# Reading a minibinder's interface with an archaeal NAD(P)H dehydrogenase (quinone)

The starting design was a helical minibinder of 85 residues, set against several loops and nearby helices of an archaeal NAD(P)H dehydrogenase (quinone).

Target sequence: MTEPKILIVYASRTGNTEKLAQAIAEGVKNVGGVSVELKRAKDTKPPDAGADAFAFGSHSAFEYMAGELKSLFEDFYPVRDKLAGKPVLLFTTGQGGQSSALASMDKVVGVFNPSWVKPGVAVQGSPKDADKANAREMGKKLAEAAKKKTK

Starting binder sequence: QSMEEFLKEAKEALKEGKYEEYMDGMAGIIELAFEEIPSMEFYDDLKRDFDKYKDEIKEQGMAHQVEVAEKYLDKLKKRIEEANQ

Predicted complex (target, then binder):
Amino acid sequence: MTEPKILIVYASRTGNTEKLAQAIAEGVKNVGGVSVELKRAKDTKPPDAGADAFAFGSHSAFEYMAGELKSLFEDFYPVRDKLAGKPVLLFTTGQGGQSSALASMDKVVGVFNPSWVKPGVAVQGSPKDADKANAREMGKKLAEAAKKKTK
Amino acid sequence: QSMEEFLKEAKEALKEGKYEEYMDGMAGIIELAFEEIPSMEFYDDLKRDFDKYKDEIKEQGMAHQVEVAEKYLDKLKKRIEEANQ
Repeated sequence: MTEPKILIVYASRTGNTEKLAQAIAEGVKNVGGVSVELKRAKDTKPPDAGADAFAFGSHSAFEYMAGELKSLFEDFYPVRDKLAGKPVLLFTTGQGGQSSALASMDKVVGVFNPSWVKPGVAVQGSPKDADKANAREMGKKLAEAAKKKTK
Repeated sequence: QSMEEFLKEAKEALKEGKYEEYMDGMAGIIELAFEEIPSMEFYDDLKRDFDKYKDEIKEQGMAHQVEVAEKYLDKLKKRIEEANQ
């Protein structure tokens, strides 16, 4: 058995969502026995749906997910069976709209019937030390879920 | 990375009719502008483009995002006015 592959996908304009994605990746790496790749949403293609677990992250675009992440989910729709039952963590950043953006992603990704890793991570502004610690913990949970699925 | 670079990218997106890309760029500009308050001239340029295209953007299915963006732009204008007092 090859080790599980975890894909962390993010849409970031000012770097805040990228920082949160990096903290999640740190948490994944600390578990061991998994591989992790970070990709921007605009660089993510339908074959990437073959990963074993996912984290999807967005900045808030006026109380909604970023357009480039919405486009990715549209590209994944024809191959959505590949995501069914797989662990998924959601994360956002924003200046007051991060929770609404997270909810918009929850509804769309829910169509794929994932195995949720919750709660999702919604951070106001630049992630602080406590936010990064929480993101690392959720990354750990994502990795643990991925290892269970591939046993 | 800078507001000026985001503005240049946003204007290019509008020229090409890429309205979701424009709105994503606007979100980035607004996020930075609440941290580093821009000039009223920068705001006026930004607002002019937004007002020119907002009805077309609404027709592309982003009416809610346009409505929220208007609220953030109003808040930004007030912050610029207060900073200039």

All structures were modelled, and whether a substitution helped, hurt or left binding unchanged was decided by computation, not experiment.

Binder helices 2 and 4 surrounded the target's loop residue Phe62 with Met23, Met26, Ala27, Ile30, Gln65, Val68, Ala69 and Tyr72. The binder's Phe6, Glu9, Glu31 and Leu32 met another target loop, carrying Arg13 and Thr14. Each step modified the current lead, the best design up to that point.

## Helix 2, from the target's Arg13 to Lys70

The first step, Gly25Val in helix 2, had a large positive predicted effect, and the variant became the current lead. Both residues only grazed the target's Arg13, so contacts did not explain the gain. Replacing a flexible glycine may have steadied the helix.

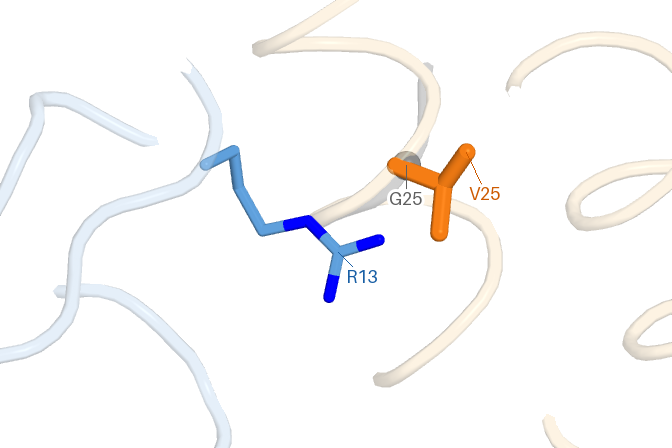
Gly25Val is shown beside the target's Arg13, with the old residue in gray, the new in orange and the target in blue. Throughout, dashed lines are the polar contacts of just the one model drawn; the text goes by what most predictions agree on, which may be fewer bonds.

Glu20Met and Asp24Asn, both in helix 2, made the design much less likely to bind, by the model. Glu20 had formed a salt bridge with the target's Lys70, while Asp24 had hydrogen-bonded to the target backbone at Gly67 and Glu68. The variant could not be placed reliably. A carboxylate suits exposed backbone amides at the start of a helix, so neutral asparagine may have been a poor substitute.

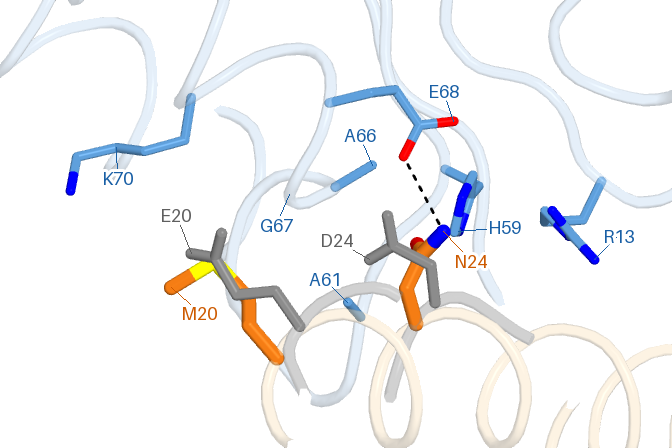
Glu20Met and Asp24Asn appear with target residues including Gly67, Glu68 and Lys70.

For Tyr19Met with Gly28Ala, in the same helix, the predicted effect was positive, and both were kept. Position 19 made no lasting target contact in either form. Ala28 rested against the target's Arg13, which glycine had only brushed. Its methyl group plausibly added packing and helix stability, although neither substitution was tested alone.

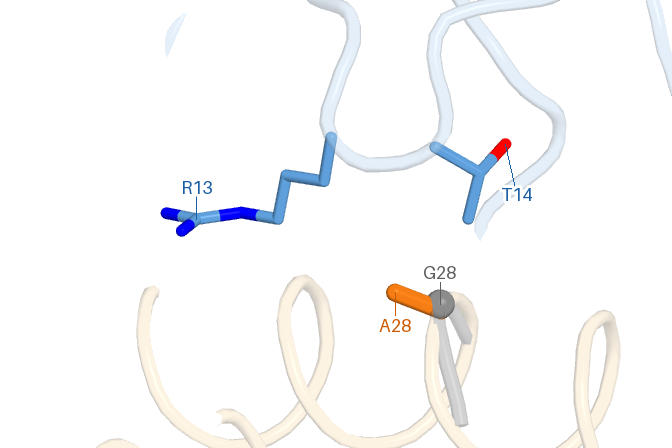
Gly28Ala is drawn with the target's Arg13 and Thr14.

## Around the target's Phe62 and Glu63

His64Arg, in helix 4, had a strongly negative predicted effect and was discarded. Histidine had hydrogen-bonded to the target's Glu63, and with arginine no dependable binding arrangement emerged. Arginine can pair with glutamate, so the result suggested that reach and shape mattered more than opposite charge.

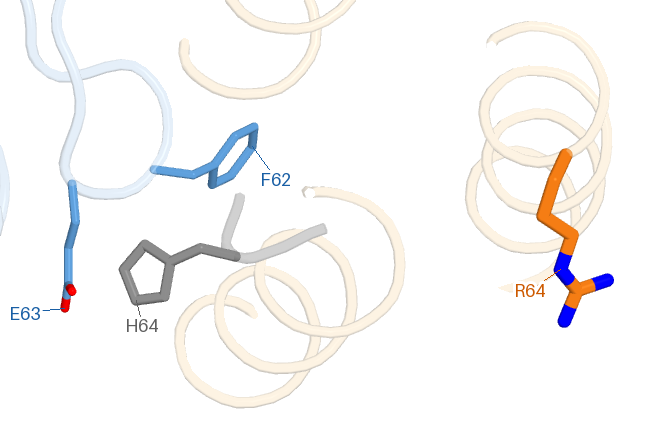
His64Arg is overlaid on the earlier design's pose, near the target's Phe62 and Glu63.

The next step combined Glu21Asp and Glu35Trp in helix 2. By the model, binding became less likely, and neither was kept. Position 21 still skimmed the target's Arg13. Trp35 lost glutamate's faint contact with the target's Gln95, which the binder's Phe34 now met. Leaving a large hydrophobic ring without a partner may have been costly.

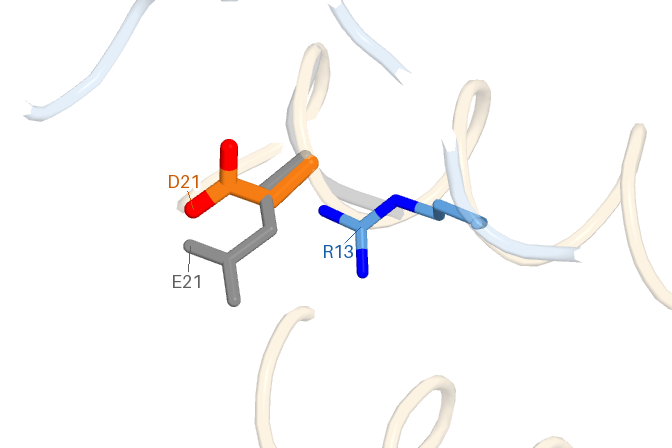
Glu21Asp is shown next to the target's Arg13.

Ala27Leu in helix 2 and Tyr72Asn in helix 4 together had a large negative predicted effect. Ala27 had nestled against the target's Ala61 and Phe62, while Tyr72 had touched Phe62 and hydrogen-bonded to the backbone of the target's Gln95. The variant's placement was uncertain, leaving crowding by leucine and loss of the tyrosine ring as possible causes.

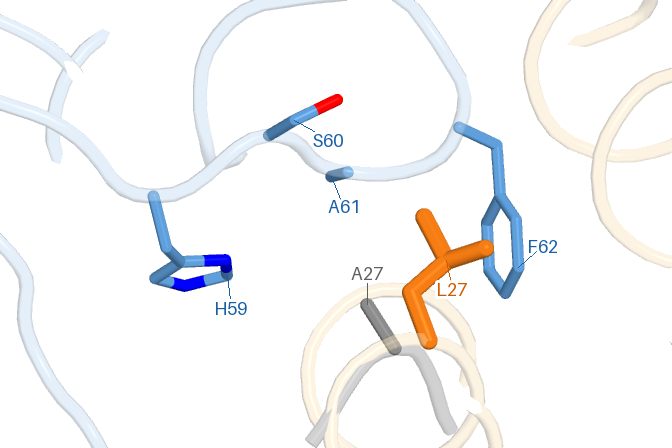
Ala27Leu is superimposed on the earlier design's pose, beside target residues His59 through Phe62.

With Ile30Phe and Phe34Glu in helix 2, the model found binding more likely, and both entered the current lead. Phe30 kept isoleucine's contact with the target's Phe62, perhaps adding favorable aromatic packing. Glu34 lay against the target's Gln95, whereas Phe34 had lacked a stable partner. The pair prevailed despite losing two hydrogen bonds, from binder Glu31 to target Asn16 and from binder Tyr72 to the Gln95 backbone.

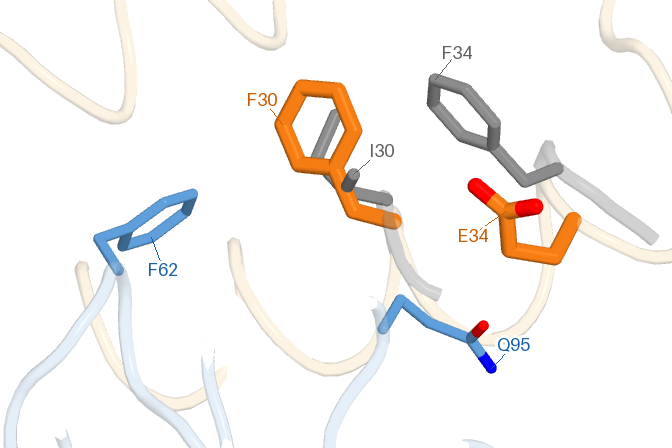
Ile30Phe and Phe34Glu appear with the target's Phe62 and Gln95.

His64Arg was then paired with Ala69Arg in helix 4, and the predicted effect was strongly negative. The original residues had contacted the target's Glu63 and Phe62, respectively, and the variant gave no trustworthy complex. Because His64Arg had already been damaging alone, the role of Ala69Arg remained unclear.

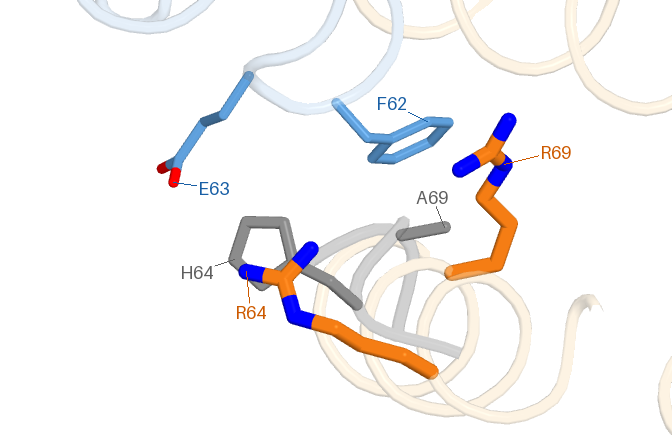
His64Arg and Ala69Arg are drawn with the target's Phe62 and Glu63.

Tyr72Gln left predicted binding about the same, so tyrosine stayed. Glutamine still leaned on the target's Phe62, suggesting that this helix 4 contact did not require a ring. That shifted suspicion toward Ala27Leu in the earlier pair, although asparagine is shorter than glutamine and the lead had since changed.

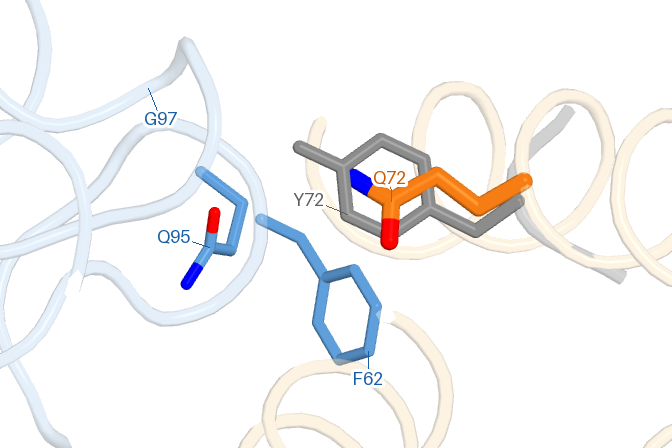
Tyr72Gln is shown among the target's Phe62, Gln95 and Gly97.

By the model, His64Lys made binding far less likely. It removed the histidine that bonded to the target's Glu63, and the binder could no longer be positioned with confidence. As with arginine, a flexible, positively charged side chain apparently could not replace the compact imidazole ring.

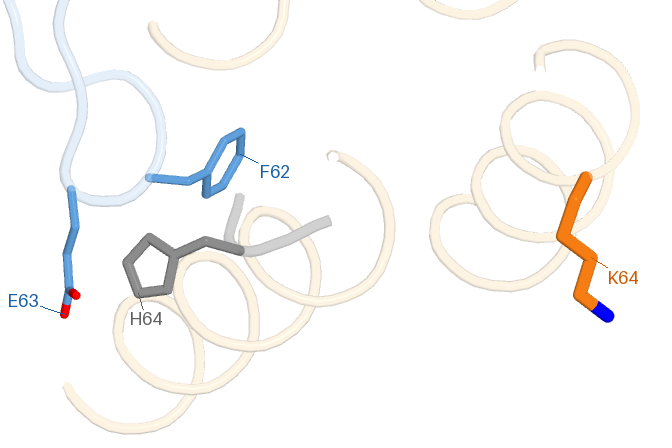
His64Lys is laid onto the earlier design's pose, with the target's Phe62 and Glu63.

Asp24Glu in helix 2 and His64Glu in helix 4 produced a large negative predicted effect. Glu24 kept the hydrogen bond to the target's Gly67 backbone and added one to its His59, but lost the bond to its Glu68 backbone. Glu64 held no persistent contact, possibly repelled by the target's Glu63. Binder residues Glu20 and Ala27 also lost some packing, and restored hydrogen bonds from Glu31 and Tyr72 did not compensate.

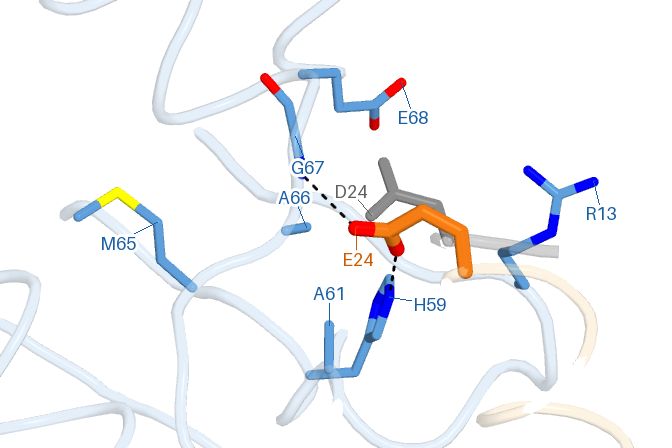
Asp24Glu appears with target residues including His59, Ala66, Gly67 and Glu68.

## The middle and edges of the binding face

Met23Leu with Ala28Tyr, both in helix 2, left the design much less likely to bind in the model. Leucine preserved methionine's contact with the target's Phe62. Tyr28 reached beyond the target's Arg13 to Ser12, Thr14 and His59 and formed new hydrogen bonds. However, binder Phe6 lost target Thr14, and binder Asp24 lost its bond to the target's Glu68 backbone. The bulky ring may have gained contacts by displacing more useful ones.

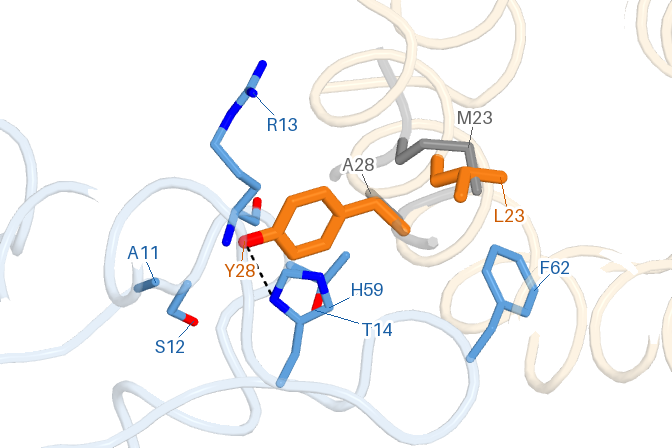
Met23Leu and Ala28Tyr are drawn with target residues including Arg13, Thr14, His59 and Phe62.

The predicted effect of Glu34Asp was roughly neutral, and the current lead was unchanged. The shorter acid still rested on the target's Gln95, suggesting that exact length mattered little there.

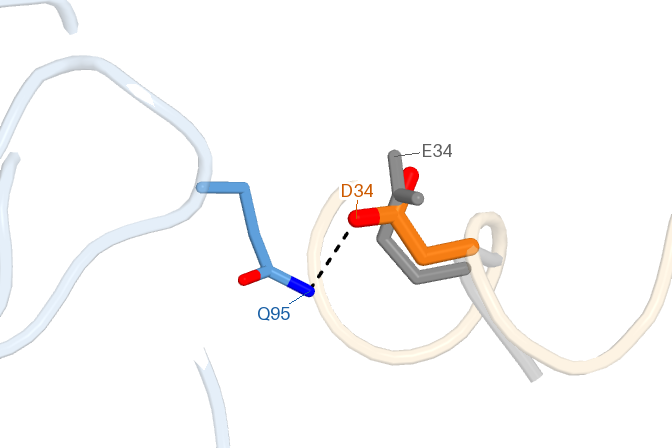
Glu34Asp is shown beside the target's Gln95.

Glu20Val, early in helix 2, made little difference to predicted binding and was not adopted. Valine kept contact with the target's Gly67 while giving up the salt bridge to Lys70 and a hydrogen bond to Ser71. Those polar links seemed dispensable, which pointed toward Asp24Asn, without proof, as the costlier partner of Glu20Met earlier.

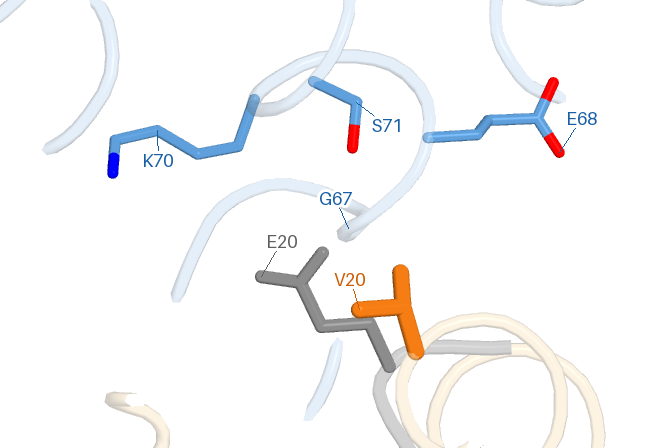
Glu20Val appears with the target's Gly67, Glu68, Lys70 and Ser71.

For Ala27Val with Phe30Asp, in the middle of helix 2, the predicted effect was strongly negative. Both original residues had lined the target's Phe62, and the variant found no convincing fit. Branched valine may have crowded that loop, while aspartate would have put a charge against a nonpolar ring.

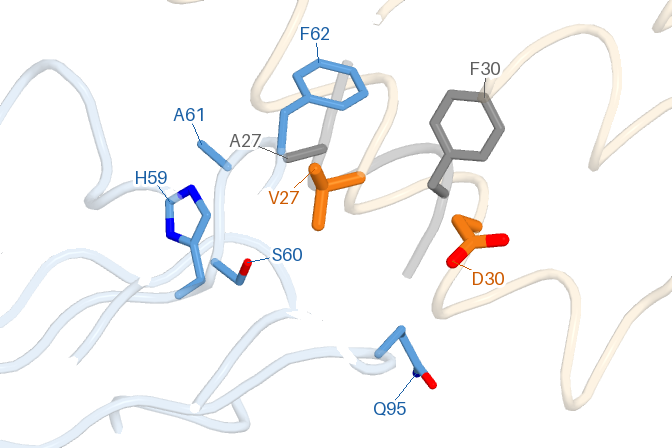
Ala27Val and Phe30Asp are shown with target residues including Ala61, Phe62 and Gln95.

Glu9Asp in helix 1 and Glu34Ile in helix 2 left the design about as likely to bind, by the model, and neither was retained. The shorter Asp9 lost the salt bridge to the target's Arg13, while Ile34 maintained contact with its Gln95. Unless the two effects cancelled, neither that bridge nor a charge at position 34 was essential.

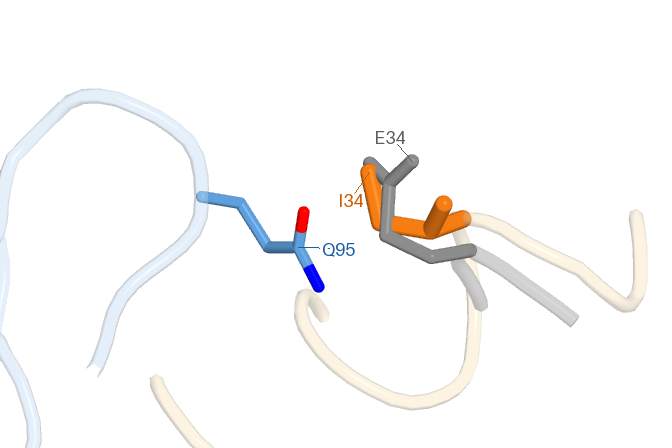
Glu34Ile is drawn next to the target's Gln95.

Ala27Tyr in helix 2 with Val68Phe in helix 4 had a negative predicted effect, so the current lead stood. Tyr27 kept alanine's contacts, added the target's Ser60 and Gly94, and hydrogen-bonded to its backbone at Gln95 and Gly96, as Tyr72 now did too. Phe68 met the target's Phe62 and Glu63 as valine had, but binder His64 lost its bond to Glu63. The added bulk may have shifted helix 4.

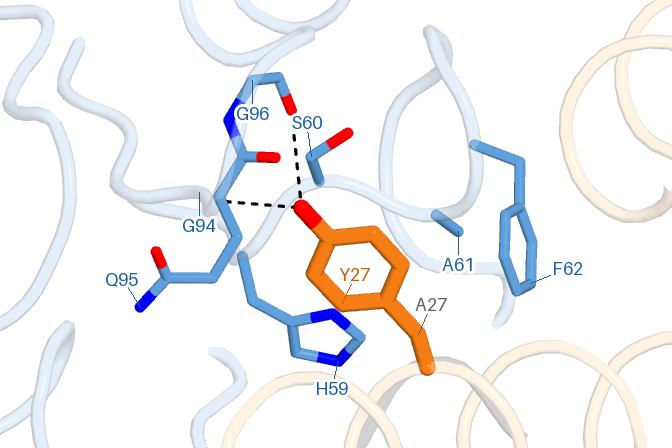
Ala27Tyr appears with target residues including Ser60, Ala61, Phe62, Gln95 and Gly96.

## The whole interface

The best design overall carried Tyr19Met, Gly25Val, Gly28Ala, Ile30Phe and Phe34Glu. By the model, it was far more likely to bind than the starting design, and its interface was predicted with confidence.

Final binder sequence: QSMEEFLKEAKEALKEGKMEEYMDVMAAIFELAEEEIPSMEFYDDLKRDFDKYKDEIKEQGMAHQVEVAEKYLDKLKKRIEEANQ

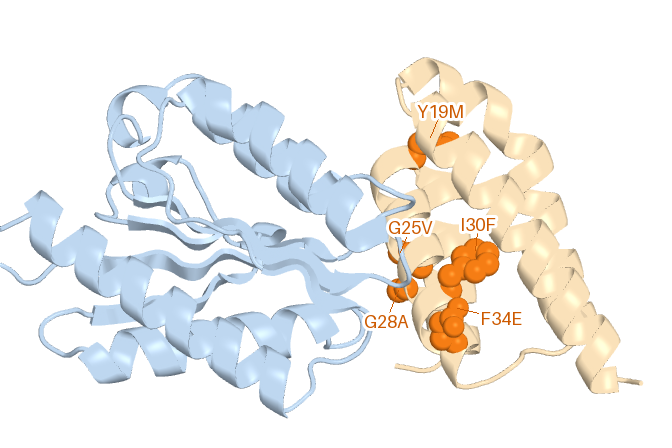
The final complex is shown with the target in pale blue, the binder in pale orange and the substituted side chains as orange spheres.

The predictions favored a largely nonpolar cradle for the target's Phe62, built from binder Met23, Met26, Ala27, Phe30, Gln65, Val68, Ala69 and either tyrosine or glutamine at 72. Beside the target's Arg13, they favored Val25 and Ala28 over glycines, though only Gly25Val was isolated. The preferred polar anchors were His64, facing the target's Glu63, and probably Asp24, facing its backbone at Gly67 and Glu68. Binder positions 20 and 34 accepted acidic or nonpolar side chains.

The clearest change to avoid was replacing His64 with a charged residue. Designs with larger side chains at 27, tyrosine at 28 or aspartate at 30 also fared poorly, though always alongside another substitution. Overall, the predictions favored small residues where helix 2 approached the target's loops, even when larger ones offered more contacts.